# Nanobody variants at the surface of an EthD domain-containing protein

## The starting design and its site

The starting design is a 125-residue nanobody (VHH) that rests all three of its complementarity-determining regions (CDRs) on helices and adjoining loops of its target, an EthD domain-containing protein from leotiomyceta. All structures and binding outcomes described here come from computation, and none has been measured.

Target sequence, which may be one domain of the protein: MPANATVLYPAEADATFDMSYYLKTHMPLVSEKWGPYGLKDWKVVQFAAAPDGSKPYSVAALLTWDSVESIHKALNSEEAKIVLGDVQNFSNKGPLFLPGDIVGTS

Starting design: EVQLVESGGGVVQPGRSLRLSCAASGFTISDYNMHWVRQAPGKGLEWIGNIFFGGGTDYNPSLKSLVTISRDDSTNTLYLQMNSLRAEDTAIYYCARLILFFFKGKPKPLELSYWGKGTLVTVSS

Modelled complex:
Amino acid sequence: MPANATVLYPAEADATFDMSYYLKTHMPLVSEKWGPYGLKDWKVVQFAAAPDGSKPYSVAALLTWDSVESIHKALNSEEAKIVLGDVQNFSNKGPLFLPGDIVGTS
Amino acid sequence: EVQLVESGGGVVQPGRSLRLSCAASGFTISDYNMHWVRQAPGKGLEWIGNIFFGGGTDYNPSLKSLVTISRDDSTNTLYLQMNSLRAEDTAIYYCARLILFFFKGKPKPLELSYWGKGTLVTVSS
């Protein structure tokens, strides 16, 4: 069953995020290292404020995978050391990682 | 439920070797990145090393020559082999299922972690 991993970076007052590095360096690295484990594509979202004016997160990555098992293998792989070790080069906050099955599409 | 139970600790003389075990239940250890971590009296946690899903290992550079991490998939058990033990190796030793990344030189967990209760190793003459 195809899966999505949503990766969220917080929008705290002291949070910093280098979008240029993320798009030009980090996300291509992710594709290179995790593509063999079943990563198919990614989208990056720069959030606007919610309708109530709040903004708990600043950036999301939406990662499409072959399955939840594929996400699991990638996260537990030796290559994950490289991918996760790169986070400090673009963010001063750690991400929230939310994997799940894609249970419907249009 | 995920459970991790460490064993094999005790009092050992300096220079001796010791093998610790971690019995896992509620999951298959070969599917996960499994870690050994220790805490000496009055000190913070010190990462020892890990074994990845694919069987590769990574170690704390300061301990690399003294330790070996392995697993037995048929018994769902993680092992830590420690050689040439010194008094400074006295600590509570924990096994853990977790995903770490290094952030500004410090290890940070990515997801919910599972830890055993630990096993005490005392290196004393």

Numbering runs sequentially along each chain and follows no antibody scheme. In the binder's CDR1, Asp31 and Tyr32 meet target His72, and Asn33 makes a backbone hydrogen bond to target Asn76. In CDR2, Phe52 lies against target Ser77 and Glu78, Phe53 covers target Lys73 and Asn76, and Asp58 forms a salt bridge with target Lys81.

CDR3 supplies mostly hydrophobic contacts. Its Ile99 meets target Leu75, while its Phe101 and Leu110 share target Leu84. Binder Phe103 reaches from target Val87 and Gln88 to the loop at Ser91–Lys93, and binder Lys104 makes a backbone hydrogen bond to target Gln88.

Each candidate below changes the binder, starting from the running best, and is compared with that design.

## CDR2 and CDR1 around target Asn76

The first candidate, p.Phe52Lys, has lower predicted affinity than the starting design and is not kept. It replaces the ring lying against target Ser77 and Glu78 with a flexible, positively charged chain. Lysine could in principle pair with that glutamate, but it offers much less flat surface for close contact. The candidate cannot be placed reliably on the target, so this explanation rests on chemistry alone.

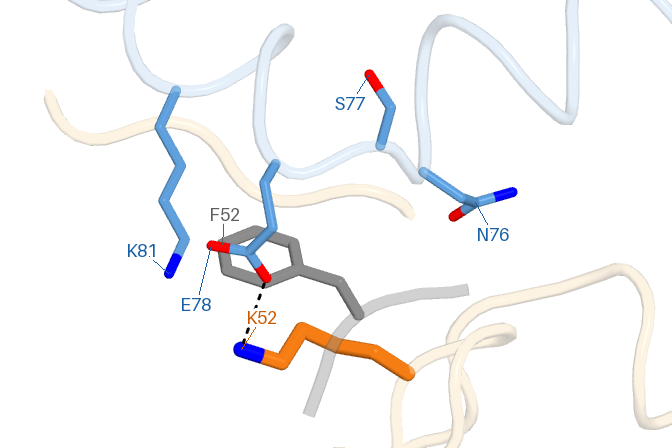
The p.Phe52Lys change, with the old side chain in gray, the new one in orange, and target Asn76, Ser77, Glu78 and Lys81 in blue. In every panel, a dashed line is a polar contact in that particular model; the text goes by what most predictions agree on, which may be fewer bonds.

At the neighboring position, p.Phe53Asn is strongly favored by the calculation and becomes the running best. The phenylalanine rests on target Lys73 and Asn76 and shares a main-chain hydrogen bond with the latter. Asparagine keeps the interactions with Asn76 and adds a hydrogen bond to the Lys73 backbone. A small amide probably suits this spot because it can satisfy a backbone group that a phenyl ring can only cover. Elsewhere, binder Phe103 gains contact with target Gly94, and binder Glu111 gains a hydrogen bond to target His72.

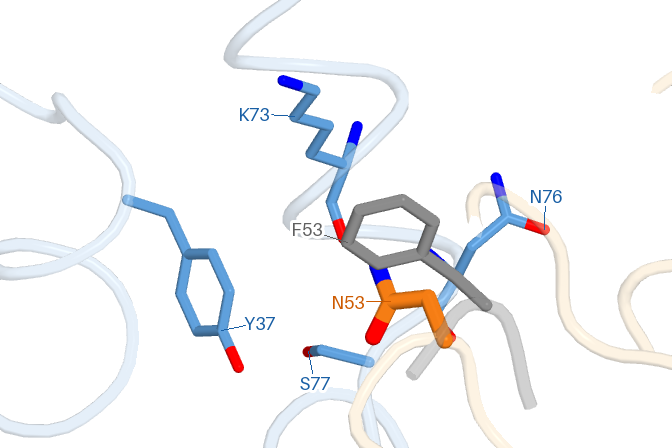
The p.Phe53Asn change beside target Tyr37, Lys73, Asn76 and Ser77.

Combining p.Phe52Val with p.Asn53Gly gives much lower predicted affinity, and neither change is kept. In the running best, binder Phe52 spans target Ser77, Glu78 and Lys81, and binder Asn53 bonds to the backbone of target Lys73. Valine has less reach and glycine has no side chain, so both interactions may suffer, although there is no dependable model of the complex to confirm it.

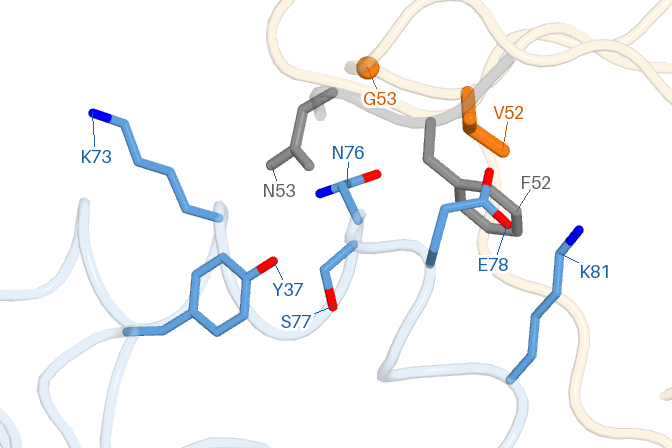
The p.Phe52Val and p.Asn53Gly changes near target Lys73, Asn76, Ser77, Glu78 and Lys81.

The pair p.Asn33Ser and p.Phe52Leu is strongly disfavored by the calculation. One change shortens a residue that touches target Asn76, and the other removes the aromatic ring from target Ser77, Glu78 and Lys81. The binding geometry is again uncertain, and the loss cannot be assigned to either change.

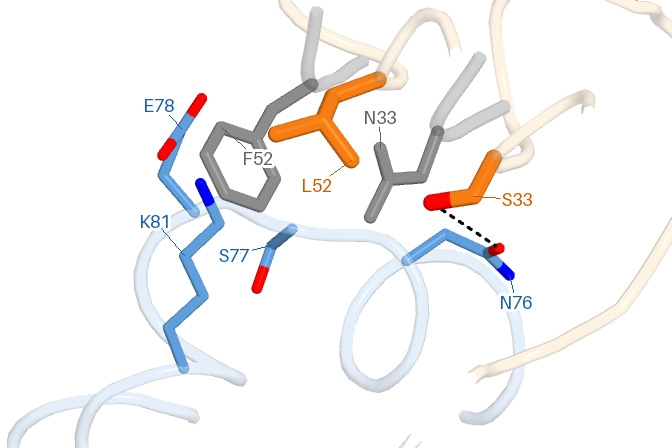
The p.Asn33Ser and p.Phe52Leu changes with target Asn76, Ser77, Glu78 and Lys81.

With p.Asp31Thr and p.Asn53Leu, predicted affinity is lower, so the running best stands. Binder residue 31 only grazes target Asn76 in either form. Leucine at 53 keeps the main-chain bond to target Asn76 and lies against target Lys73, but cannot hydrogen-bond to it as asparagine does. Binder Phe103 also loses target Gly94. The missing hydrogen bond is a plausible cause, though the two changes are not separated.

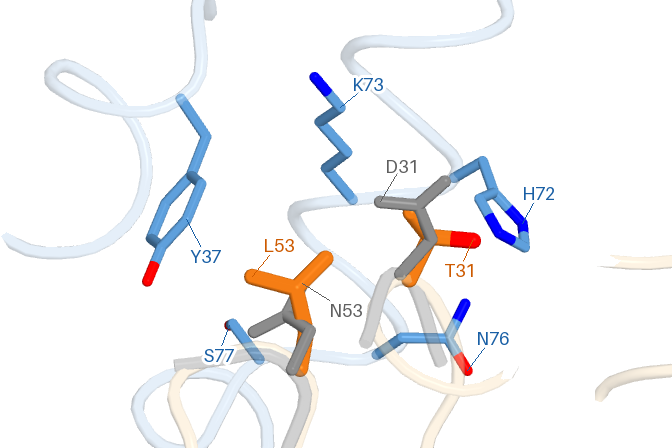
The p.Asp31Thr and p.Asn53Leu changes near target His72, Lys73, Asn76 and Ser77.

## CDR3 along target Leu84 to Pro95

The candidate carrying p.Phe101Tyr and p.Phe103Leu has much higher predicted affinity, and both changes join Asn53 in the running best. Tyrosine keeps the old ring's contacts with target Leu84 and Pro95 and exchanges Val87 for Gly94. Leucine stays on target Gln88, Asn92 and Lys93 while giving up Val87 and Gly94.

Nearby, binder Lys104 and Gly105 gain backbone hydrogen bonds to target Gln88. Contacts from binder Lys104 to target Asn92 and from binder Glu111 to target His72 disappear. The new side chains may let the CDR3 backbone settle better against the helix, but the gain can be credited only to the pair.

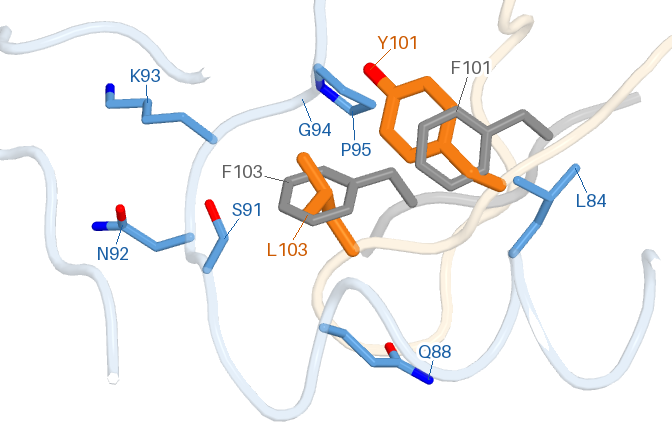
The p.Phe101Tyr and p.Phe103Leu changes with target Leu84, Gln88 and Ser91 through Pro95.

Next, p.Leu103Ile leaves predicted affinity about the same, and leucine is retained. Isoleucine still lies against target Asn92 and Lys93 but no longer against Gln88. The site appears to accept either branching pattern in a hydrophobic side chain of this size.

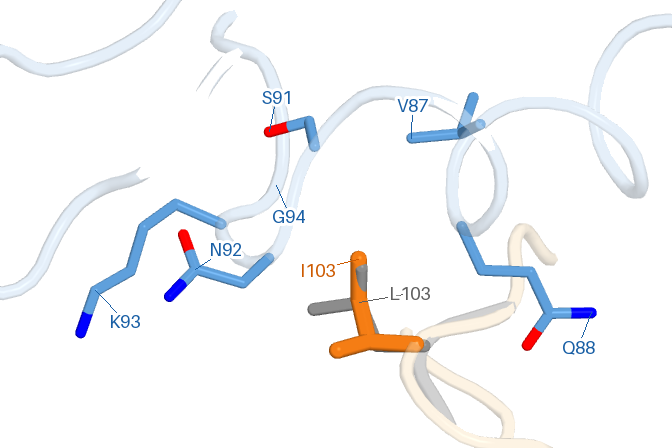
The p.Leu103Ile change beside target Gln88, Asn92 and Lys93.

At the same position, p.Leu103Gln is disfavored by the calculation. Glutamine makes a hydrogen bond to the backbone of target Ser91 and stays against Asn92, but loses leucine's contacts with Gln88 and Lys93. A polar group must shed water to bond at an interface, and here the new bond seems not to repay that cost and the lost nonpolar contact.

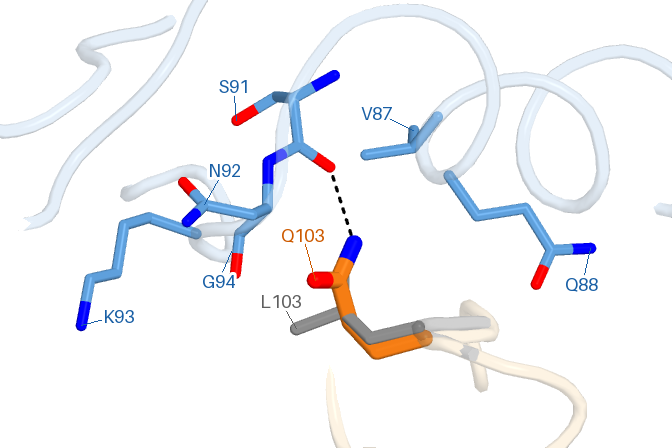
The p.Leu103Gln change beside target Gln88, Ser91, Asn92 and Lys93.

## The rim and center of the helical face

In CDR1, p.Asp31Glu makes no appreciable difference to predicted affinity and is not carried forward. Both acidic side chains only brush target Asn76, consistent with a rim position that contributes little.

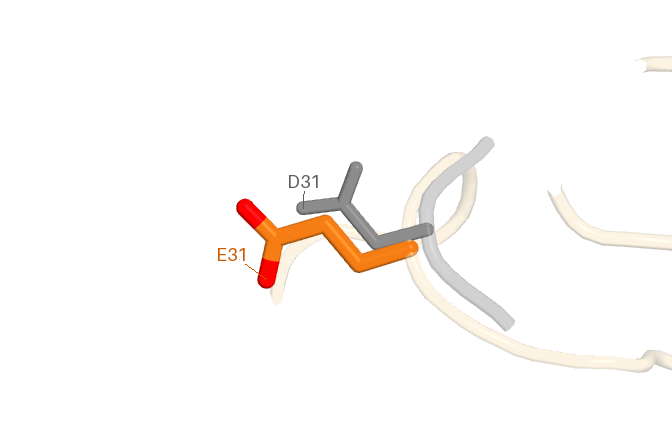
The p.Asp31Glu change, with no target residue close enough to be drawn.

For p.Ile99Ala, predicted affinity is much lower. Isoleucine touches target Leu75 and Asn76, whereas alanine reaches only Leu75. The effect spreads to the other loops: binder Asn33 and Asn53 lose their hydrogen bonds to target Asn76 and Lys73, respectively, and binder Phe52 leaves target Ser77. A new salt bridge from binder Asp31 to target Lys73 and a hydrogen bond from binder Tyr32 to target Glu69 do not compensate. The bulk of isoleucine probably helps hold CDR1 and CDR2 in register with the target.

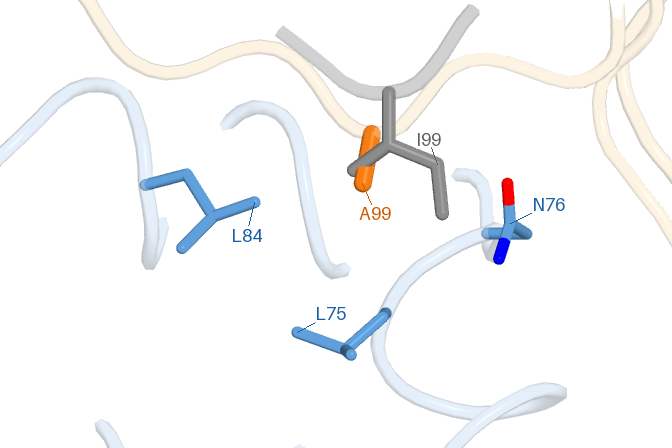
The p.Ile99Ala change among target Leu75, Asn76 and Leu84.

Together, p.Tyr101Val and p.Phe102Asn are disfavored by the calculation. Valine touches target Val87 and Pro95 but lacks tyrosine's contacts with Leu84 and Gly94. Binder residue 102, previously in marginal contact, now meets target Gly85 and forms main-chain hydrogen bonds with Leu84 and Gln88. Meanwhile, binder Leu103 shifts from target Asn92 to Gly94, and binder Lys104 and Gly105 lose their bonds to target Gln88. The loop appears to trade one seating for a less suitable one.

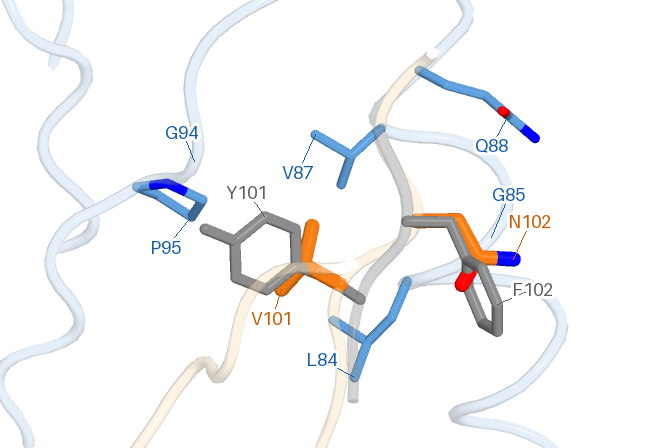
The p.Tyr101Val and p.Phe102Asn changes with target Leu84, Gly85, Val87, Gln88, Gly94 and Pro95.

Farther along CDR3, p.Leu110Lys lowers predicted affinity sharply. Leucine sits against target Leu84 and Phe97, while lysine makes only glancing contact with target Pro95 and Phe97. This nonpolar patch offers a charged amine no obvious partner, so the likely cause is lost hydrophobic contact with nothing to replace it.

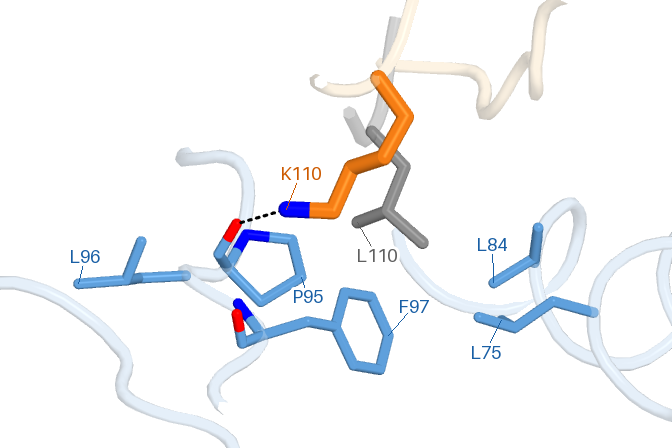
The p.Leu110Lys change near target Leu84, Pro95 and Phe97.

The combination of p.Phe52Leu and p.Ile99Trp is heavily disfavored by the calculation. Leucine scarcely reaches target Glu78 and Lys81, which phenylalanine covers along with Ser77. Tryptophan adds contact with target His72 and a hydrogen bond to Asn76, and binder Asp31, Tyr32 and Glu111 form new interactions. However, binder Tyr32 leaves target Asn76, and binder Asn53 loses its hydrogen bonds to target Lys73 and Asn76. CDR2 may be loosened by the smaller residue at 52, displaced by the large indole at 99, or both.

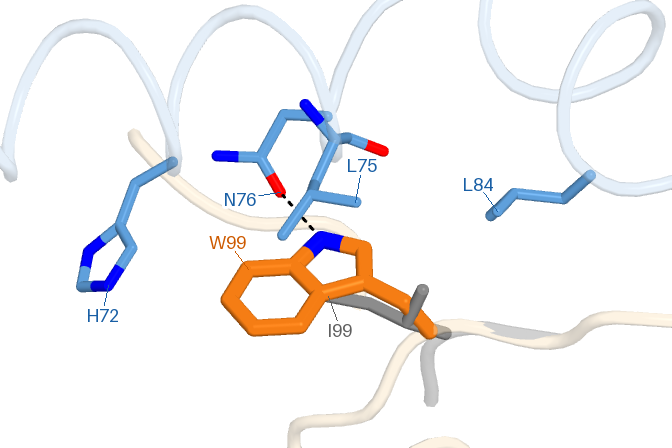
The p.Ile99Trp change among target His72, Leu75, Asn76 and Leu84.

With p.Phe52Trp, predicted affinity is essentially unchanged, and phenylalanine stays. The indole covers the same target residues, Ser77, Glu78 and Lys81. Taken with the lysine, valine and leucine candidates, this suggests that an aromatic face is useful here and that enlarging it adds little.

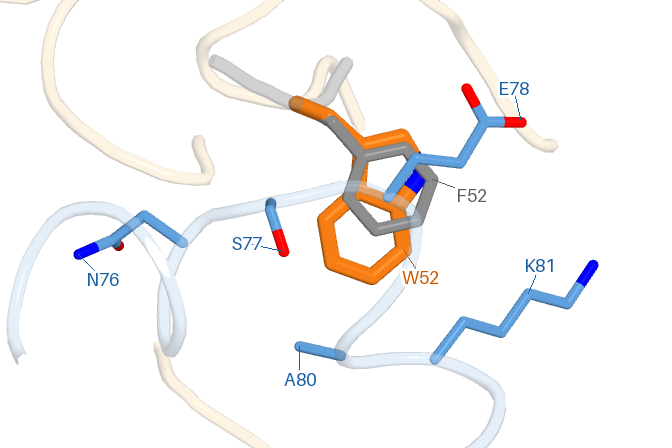
The p.Phe52Trp change beside target Ser77, Glu78, Ala80 and Lys81.

## Contacts around target Asn76 and Gln88

Pairing p.Asn33Ser with p.Tyr101Phe yields lower predicted affinity. Serine preserves the contact and backbone hydrogen bond with target Asn76, and phenylalanine meets target Leu84, Gly94 and Pro95 just as tyrosine does. The contacts therefore do not explain the result, and either change could be responsible.

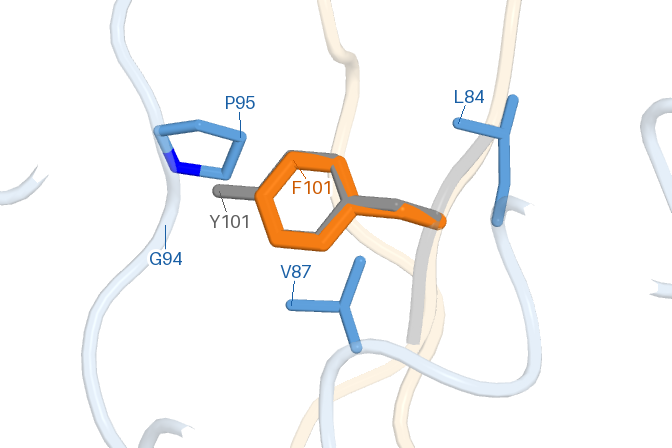
The p.Tyr101Phe change with target Leu84, Val87, Gly94 and Pro95.

When p.Lys104Arg accompanies p.Gly105Ile, the calculation strongly disfavors the candidate. Both positions keep their backbone hydrogen bonds to target Gln88, and the only contact lost is between binder Ile99 and target Asn76, which hardly accounts for so large an effect. Glycine permits backbone angles that are difficult for a β-branched residue, so loop strain is possible, but the arginine may also contribute.

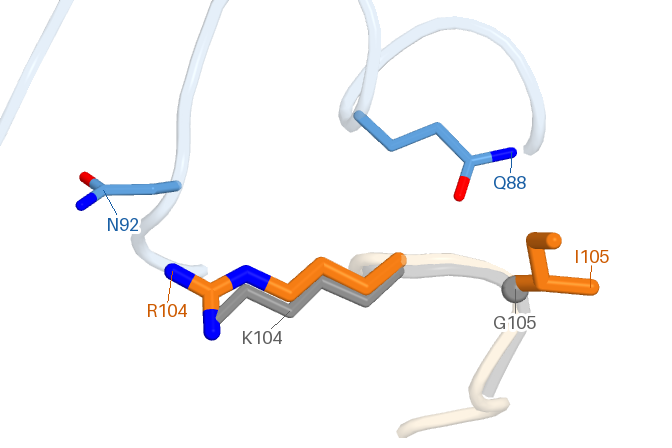
The p.Lys104Arg and p.Gly105Ile changes beside target Gln88 and Asn92.

The candidate with p.Ile99Leu and p.Phe102Ile is about level with the running best in predicted affinity and does not replace it. Leucine maintains the contacts with target Leu75 and Asn76. Isoleucine at 102 gains a main-chain hydrogen bond with target Leu84 and rests against Gly85 and Gln88. Both changes may be neutral, or their effects may cancel.

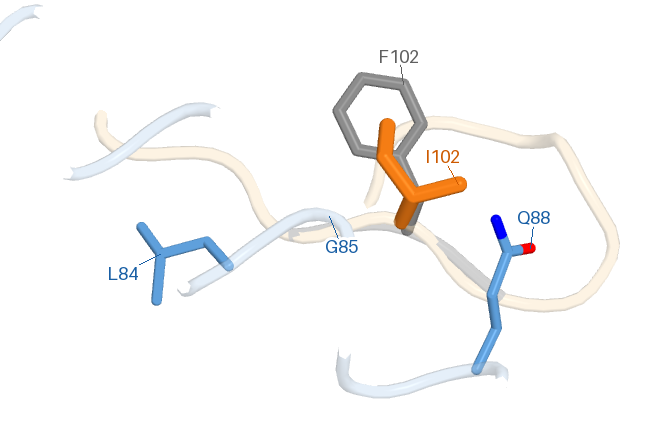
The p.Phe102Ile change beside target Leu84, Gly85 and Gln88.

Introducing p.Asn53Ser and p.Leu103Asp makes predicted affinity much lower. Serine hydrogen-bonds to the backbone of target Asn76 but lacks asparagine's bond to Lys73. Aspartate only skims target Asn92, abandoning leucine's close fit against Gln88, Asn92 and Lys93. Contacts are lost in separate parts of the interface, and either loss or both may matter.

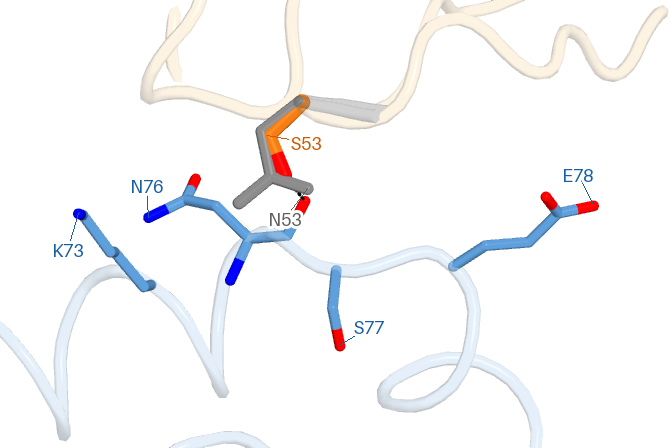
The p.Asn53Ser change near target Lys73, Asn76, Ser77 and Glu78.

## The interface as a whole

The best design of the series carries p.Phe53Asn, p.Phe101Tyr and p.Phe103Leu. Its predicted affinity is much higher than that of the starting design, and its interface is modelled with confidence.

Final design: EVQLVESGGGVVQPGRSLRLSCAASGFTISDYNMHWVRQAPGKGLEWIGNIFNGGGTDYNPSLKSLVTISRDDSTNTLYLQMNSLRAEDTAIYYCARLILYFLKGKPKPLELSYWGKGTLVTVSS

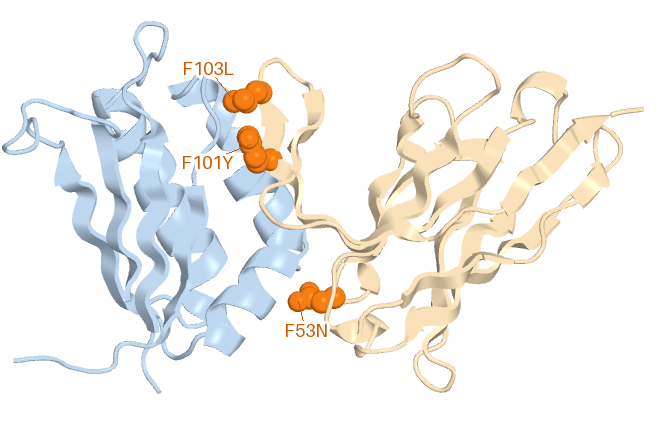
The whole final complex, with the target in pale blue, the binder in pale orange, and the side chains that differ from the start as orange spheres.

Around target Lys73 to Lys81, the predictions favor an aromatic residue at binder position 52, either phenylalanine or tryptophan, beside an asparagine at 53 that can bond to the target backbone. Binder position 99 suits a medium-sized aliphatic side chain against target Leu75 and Asn76. Binder Tyr32, Asn33 and the salt-bridging Asp58 complete this region, although their individual contributions are not isolated.

Along target Leu84 to Phe97, the predictions favor largely hydrophobic contact: tyrosine at binder position 101 together with leucine or isoleucine at 103, and leucine at 110. They also favor keeping binder Lys104 and Gly105, which make backbone bonds to target Gln88. Binder positions 31 and 102 appear more permissive.

The calculations argue against lysine at binder position 52 or 110, polar side chains at 103, and shrinking 99 to alanine. With less certainty, because the evidence comes from paired changes, they also argue against aliphatic residues at 52, tryptophan at 99 and a bulky residue at 105. Added contacts do not by themselves raise predicted affinity, and the favored designs keep both the hydrophobic fit of CDR3 and the hydrogen bonds of CDR2 to the target backbone.